Researcher: The target is a DUF4089 domain-containing protein: MPNSDLIPALLYKLNENQLALEAAIMEITIWVEQQGSSEVGGNIRGALEIITLNEEFINASLTELMPPE

The starting antibody Fv is: VH: QVQLVQSGAEVKKPGSSVKVSCKASGYNFLVYYISWVRQAPGQGLEYLGYIVPINGLTNYNEKFKGRVTITADKSTSTAYMELSSLRSEDTAVYYCARMDRGASGGYSLDVWGQGTMVTVSS VL: DVVMTQSPLSLPVTLGQPASISCRSSQSSRSKEEGSLLNWFQQRPGQSPRRLIYKVSNRDSGVPDRFSGSGSGTDFTLKISRVEAEDVGVYYCMQGFYTPHTFGQGTKLEIK

Backbone model:
């Protein structure tokens, strides 16, 4: 695979890894909050906020680099 | 733009199973969760469960545990809900809804499918 | 399970007048974070539910500013400053902080 094709594919996979990690952390966060530890849950949600803030830029950039057809 | 399109109405006999599909489009299917909610005729809304498509994890309402199975197919951006051992009281409109991730939207249901009527009669 | 209790269940309102719907959670002890996951939905006759408000007070995109949400702890309120004919339908609150997620019974808003 040429470098020009490899880099967008790699970035796509790294973004998927990030989304999978966030979802796994949220499963733990939900459980923690259900055990009554709402302060810990809030801290975890705050720590994850940057992923949410960057999401639109990342998705748009990946679409430019690797159109979904 | 963002759309959830569900499969068509079903008529089922007691004791059988039903599987409803929910095709997502207009967004990255792996970024959001999918929740399933039902509404019996003239009644309110009742949560069945949700799925996390990126990793396949599920949360079920204990009322339906053992009878409800929720799955997702990443390659087709489609979620499924199967309800087994159907009874007449399972007659309802079944909705899928896109659920926000906790940190940004707090498990809210921002986009709803059109609903699938499931009628259970002898 | 957390019980969400709406009041009133039937709400006849004169066109142009304000309306207020209450939602109360059965959880006896709550943090601010727990209360922040309170949602409001509108279901017009024959339609799927539509999100109006999330996280207590955030209006969803495309929702008129005559809708507002407020509350904390166990007590939450949806207000419509001036009811219009298109507001007819059933309104549900939902808590998303404990599973199972639970809805209020619904408040049917009608023009009298």
């Amino acid at each position: 695979m040429p470098n020009s094709d490899l880099i967008p594919a790699l970035l796509y996979k790294l973004n998927e890894n990030q989304l999978a990690l966030e979802a796994a952390i949220m499963e733990i966060t939900i459980w923690v909050e259900q055990q009554g530890s709402s302060e810990v849950g809030g801290n975890i949600r705050g720590a994850l906020e940057i992923i949410t803030l960057n999401e639109e830029f990342i998705n748009a950039s990946l679409t430019e680099l690797m159109p979904p057809e | 733009q963002v759309q959830l399109v569900q499969s068509g109405a079903e008529v089922k006999k007691p004791g059988s199973s039903v599987k409803v599909s929910c095709k997502a489009s207009g967004y990255n299917f792996l970024v959001y969760y999918i929740s399933w909610v039902r509404q019996a005729p003239g009644q309110g809304l009742e949560y069945l469960g949700y799925i996390v498509p990126i990793n396949g994890l599920t949360n079920y309402n204990e009322k339906f545990k053992g009878r409800v199975t929720i799955t997702a197919d990443k390659s087709t951006s489609t979620a499924y809900m199967e309800l087994s051992s159907l009874r007449s009281e399972d007659t309802a409109v079944y909705y899928c809804a896109r659920m926000d991730r906790g940190a940004s939207g707090g498990y809210s249901l921002d986009v709803w499918g059109q609903g699938t009527m499931v009628t259970v009669s002898s | 399970d957390v019980v969400m209790t709406q009041s009133p269940l039937s709400l006849p309102v004169t066109l142009g007048q304000p309306a207020s719907i209450s939602c109360r959670s059965s959880q006896s002890s709550r943090s601010k974070e727990e209360g922040s996951l309170l949602n409001w939905f509108q279901q017009r006759p024959g339609q799927s539910p539509r999100r109006l408000i999330y996280k207590v007070s955030n209006r969803d995109s495309g929702v008129p500013d005559r809708f507002s949400g407020s509350g904390s702890g166990t007590d939450f309120t949806l207000k419509i400053s001036r009811v219009e004919a298109e507001d007819v339908g059933v309104y549900y609150c939902m808590q998303g902080f404990y599973t199972p997620h639970t809805f209020g019974q619904g408040t049917k808003l009608e023009i009298k």

Modeller: All structures and outcomes here are computed predictions, and none is confirmed by experiment.

Researcher: Take H:Y33I, with each chain numbered sequentially, heavy and light marked H: and L:, and target residues unprefixed. Would it bind better or worse than the start?

Modeller: Worse, by prediction. H:Tyr33 in CDR-H1 only grazes Ala23, yet the isoleucine variant cannot be placed reliably on the target. So light a contact doesn't explain the loss. The start remains the working design.

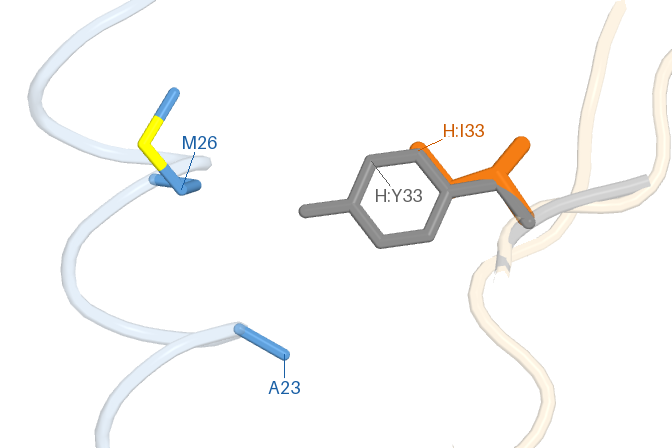
H:Y33I laid onto the earlier pose near Ala23 and Met26, with the old side chain gray, the new one orange and target residues blue. Here and below, any dashes link polar atoms that lie close in one sampled model; some don't hold up in repeat predictions, and the text doesn't count them.

Researcher: How does L:F97Y affect affinity?

Modeller: It has no discernible predicted effect. L:Phe97 in CDR-L3 makes no consistent contact, whereas tyrosine rests against Glu33 and hydrogen-bonds to it. The bond may only repay the cost of displacing water. Phenylalanine stays.

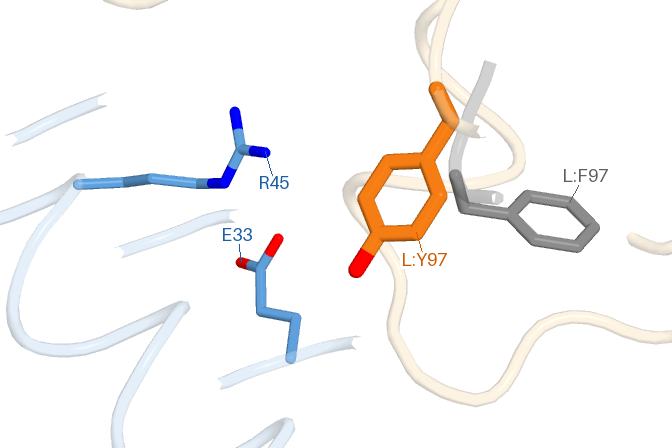
L:F97Y with target Glu33 and Arg45.

Researcher: Is binding better after H:A103Y, H:Y107L and L:T99E together?

Modeller: No, it's predicted to be worse, and none is kept. In CDR-H3, H:Ala103 lies against Leu48 and H:Tyr107 against Ile30, while L:Thr99 in CDR-L3 hydrogen-bonds to Gln34. The variant has no dependable pose. Crowding at the small alanine's site is plausible, but the substitutions can't be judged separately.

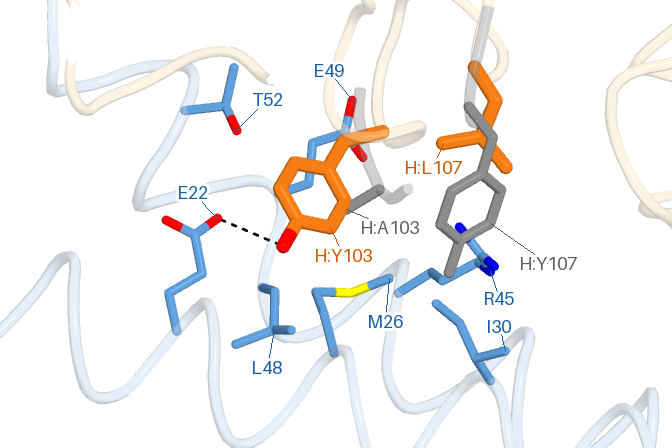
H:A103Y and H:Y107L amid target residues including Met26, Ile30 and Leu48.

Researcher: Is H:N55A likely to strengthen binding?

Modeller: Yes, that is the prediction. H:Asn55 in CDR-H2 only brushes Ala23. Alanine settles against Ala20, and nearby H:Leu57 gains contact with Ala23. These small, nonpolar helix residues probably suit a methyl group better than a polar amide. H:Ala55 enters the working design.

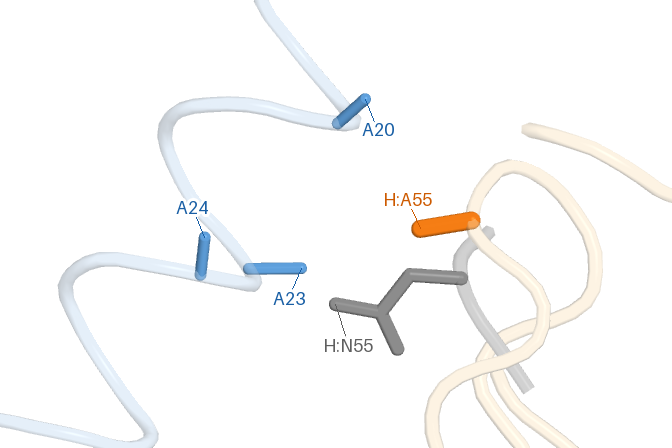
H:N55A with target Ala20, Ala23 and Ala24.

Researcher: Tell me whether H:R101E affects binding.

Modeller: It seems to: predicted binding weakens. H:Arg101 in CDR-H3 lies against Leu19 and forms salt bridges with Glu22 and Glu55. Glutamate merely skims Met26, and is probably repelled by those acids. H:Asn28 gains a hydrogen bond to Asn59, but H:Leu57 loses contact with Ala23, and H:Ala103 with Met26. Arginine stays.

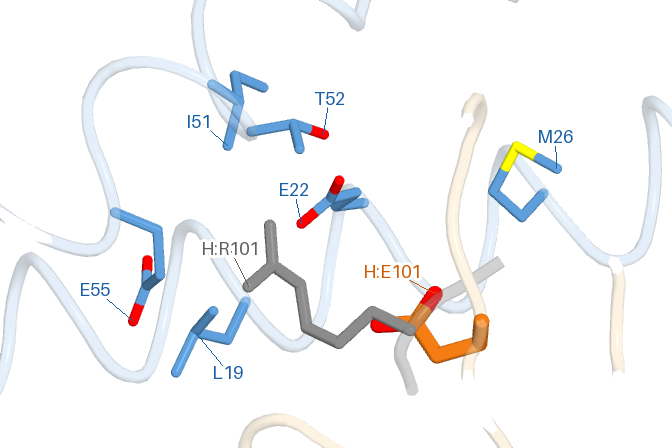
H:R101E with target residues including Leu19, Glu22, Met26 and Glu55.

Researcher: Would a design with H:R101M, H:S104Y and H:Y107F bind better or worse than the working design?

Modeller: Worse, as modelled. Methionine meets Met26 but cannot form arginine's salt bridges. H:Tyr104 loses the serine's contact with Thr52, while H:Phe107 still meets Ile30. The pose shifts, adding hydrogen bonds from H:Tyr33 to Glu27 and, through backbone, between L:Phe97 and Gln34. Meanwhile H:Leu57 leaves Ala23, and H:Ala103 leaves Glu22 and Met26. The missing positive charge may matter, though this design doesn't isolate it. None is kept.

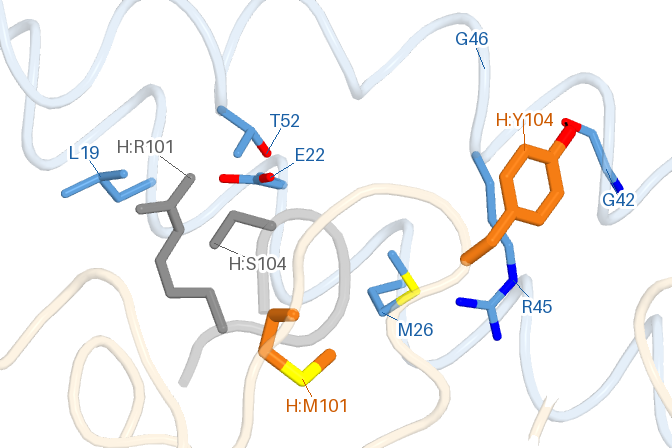
H:R101M and H:S104Y with target residues including Glu22, Met26 and Thr52.

Researcher: Evaluate the effect of L:F97L on affinity.

Modeller: Computed affinity is about the same. In the current working design L:Phe97 rests against Glu33, while leucine only brushes Ile30, Glu33 and Arg45. The ring's contact apparently contributes little, and the working design is unchanged.

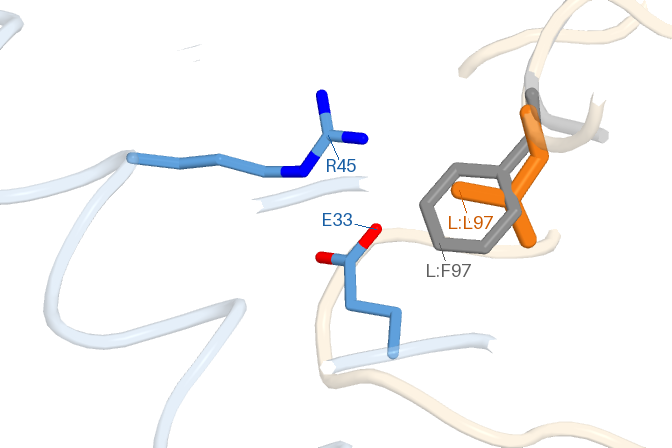
L:F97L beside target Glu33 and Arg45.

Researcher: Is binding better after H:L30I, or not?

Modeller: Not better; it's predicted to be unchanged. H:Leu30 in CDR-H1 lightly touches Glu16 and Leu19, and isoleucine fits more closely against both. Exchanging similar hydrophobic side chains may alter too little to matter. Leucine stays.

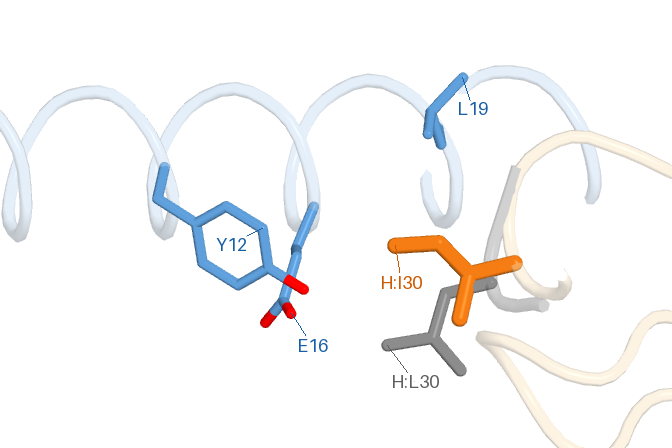
H:L30I with target Tyr12, Glu16 and Leu19.

Researcher: Is H:I54K likely to strengthen binding?

Modeller: No, it is expected to weaken it greatly. H:Ile54 in CDR-H2 nestles against Glu16, Leu19 and Ala20. Lysine keeps contact with Glu16 and adds a salt bridge there, but gives up Leu19 and Ala20. An ion pair competing with water probably cannot replace that hydrophobic packing. The substitution is dropped.

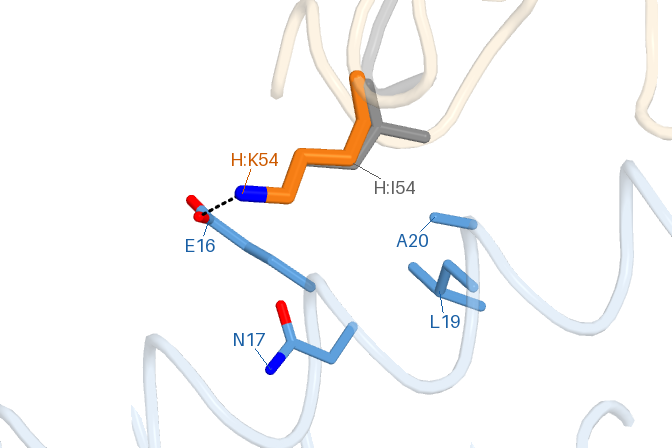
H:I54K with target Glu16, Asn17, Leu19 and Ala20.

Researcher: Tell me whether L:T99S affects binding.

Modeller: It doesn't appear to in the predictions. Threonine's hydrogen bond to Gln34 fades to a faint contact with serine, but L:Phe97 gains a backbone hydrogen bond with Gln34, perhaps compensating. L:Glu33 in CDR-L1 also comes up against the target's Glu33, bringing like charges together. Threonine stays.

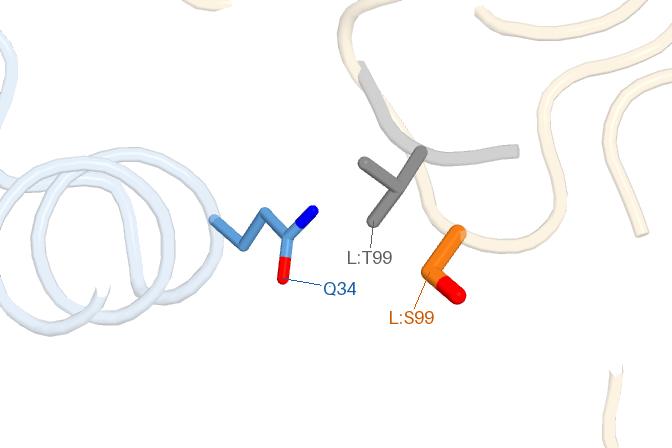
L:T99S beside target Gln34.

Researcher: Would the variant combining H:S104Y, L:R30L and L:F97Y bind the target more or less tightly than the working design?

Modeller: Neither; it's predicted to be about the same. H:Tyr104 meets Thr52 as serine does. Leucine loses the backbone hydrogen bond between L:Arg30, in CDR-L1, and Ser38, and finds no steady partner. L:Tyr97 keeps the contact with Glu33, hydrogen-bonds to it and also reaches Ile30 and Gln34. Elsewhere H:Asn28 bonds to Asn59, while H:Arg101 loses its bridge to Glu55. Gains and losses may cancel, and nothing carries forward.

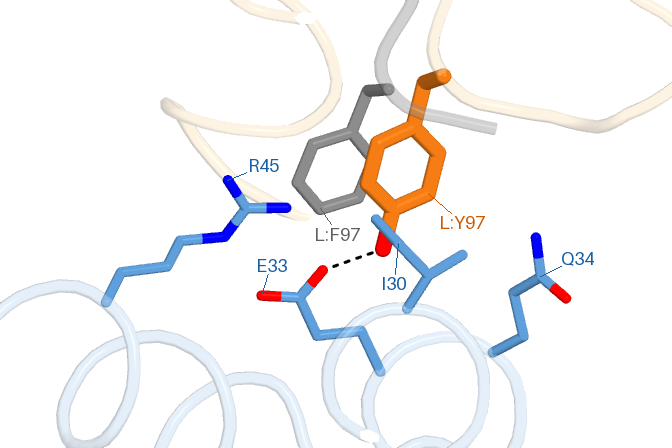
L:F97Y with target Ile30, Glu33, Gln34 and Arg45.

Researcher: What does H:I54V do to affinity?

Modeller: Predicted affinity increases. Valine is a carbon smaller, yet retains isoleucine's contacts with Glu16, Leu19 and Ala20. H:Asn28 gains the hydrogen bond to Asn59 and L:Phe97 reaches Ile30, although H:Leu57 leaves Ala23 and H:Arg101 loses its bridge to Glu55. The smaller branched side chain may let the antibody seat more comfortably against the helix. H:Val54 joins H:Ala55 in the working design.

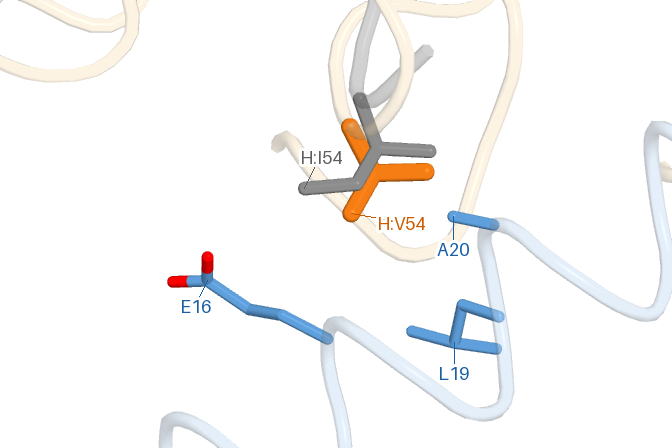
H:I54V with target Glu16, Leu19 and Ala20.

Researcher: Is binding better after H:S104Y alone?

Modeller: No, it's modelled as worse. Either residue at this CDR-H3 position contacts Thr52. H:Gly102 gains a backbone hydrogen bond with Arg45, while L:Glu33 loses contact with that arginine. These changes don't clearly explain the decline, though the bulky ring finds no new partner. Serine stays.

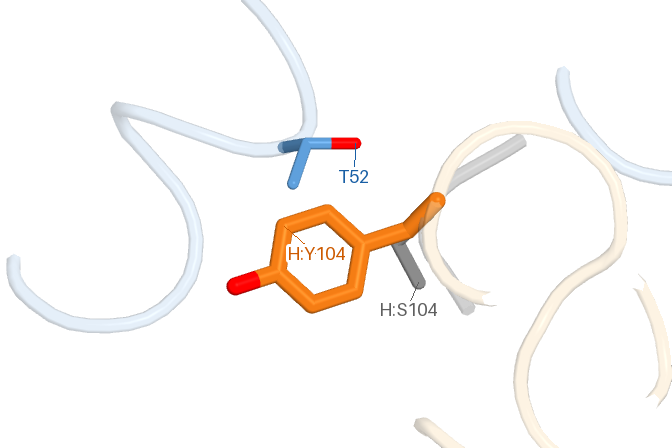
H:S104Y beside target Thr52.

Researcher: Is L:F97Q likely to strengthen binding?

Modeller: No, it's predicted to be neutral. Glutamine trades the ring's packing against Ile30, Glu33 and Gln34 for a hydrogen bond to Glu33. H:Arg101 gains packing against Leu19 and Glu22, and H:Gly102 a backbone hydrogen bond with Arg45. This light-chain position seems to tolerate quite different side chains. The working design keeps phenylalanine.

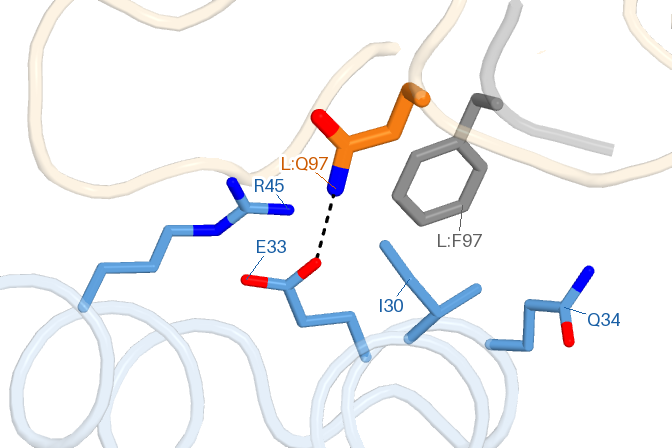
L:F97Q with target Ile30, Glu33, Gln34 and Arg45.

Researcher: Tell me whether H:V31N, L:F97Y and L:Y98H together affect binding.

Modeller: They seem to: predicted binding improves. H:Val31 in CDR-H1 rests against Glu55, and asparagine adds a hydrogen bond to that contact. L:Tyr97 retains the packing against Ile30 and Gln34 and hydrogen-bonds to Glu33. L:His98 replaces tyrosine's packing against Gln34 with a hydrogen bond. H:Arg101 also regains Leu19 and its bridge to Glu55. Giving polar target residues polar partners plausibly helps, but no single substitution can take the credit, and L:F97Y alone is neutral in the starting design. All three are kept.

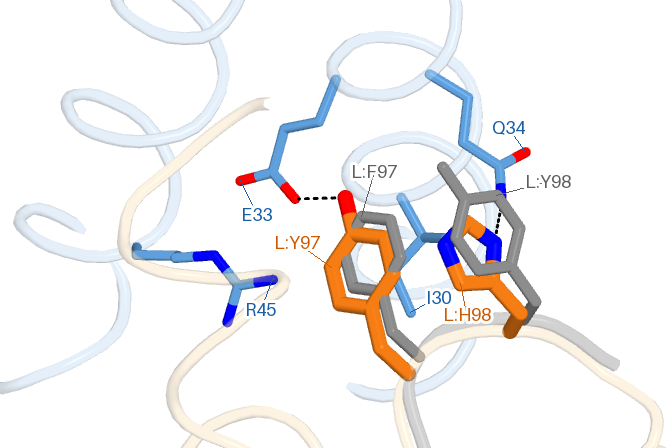
L:F97Y and L:Y98H with target Ile30, Glu33, Gln34 and Arg45.

Researcher: Which design is best overall?

Modeller: The one carrying H:V31N, H:I54V, H:N55A, L:F97Y and L:Y98H. It is predicted to bind far better than the start, with a confidently modelled interface.

Its sequence is: VH: QVQLVQSGAEVKKPGSSVKVSCKASGYNFLNYYISWVRQAPGQGLEYLGYIVPVAGLTNYNEKFKGRVTITADKSTSTAYMELSSLRSEDTAVYYCARMDRGASGGYSLDVWGQGTMVTVSS VL: DVVMTQSPLSLPVTLGQPASISCRSSQSSRSKEEGSLLNWFQQRPGQSPRRLIYKVSNRDSGVPDRFSGSGSGTDFTLKISRVEAEDVGVYYCMQGYHTPHTFGQGTKLEIK

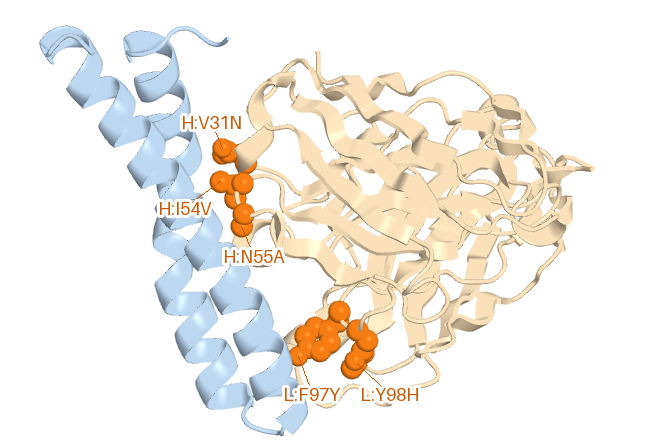
The final complex, with the target pale blue, the binder pale orange and side chains that differ from the start as orange spheres.

Researcher: What does this target want from a binder?

Modeller: The predictions favor compact, nonpolar side chains against the helical patch around Leu19 and Ala20, namely H:Val54 and H:Ala55. They also favor a positive charge, H:Arg101, facing Glu22 and Glu55, although the bridge to Glu55 seems dispensable. The rest of CDR-H3 supplies packing: H:Ala103 against Glu22, Met26 and Leu48, H:Ser104 against Thr52, and H:Tyr107 against Ile30.

Around that core, hydrogen-bonding partners are favored as a group: H:Asn31 for Glu55, L:Tyr97 for Glu33 and L:His98 for Gln34. An added hydrogen bond alone need not help, as the tolerant L:97 position shows.

The predictions argue against reversing the charge of H:Arg101, replacing H:Tyr33 with isoleucine, or enlarging H:Ser104 to tyrosine. Above all, they disfavor trading the hydrophobic packing at H:54 for a lysine salt bridge.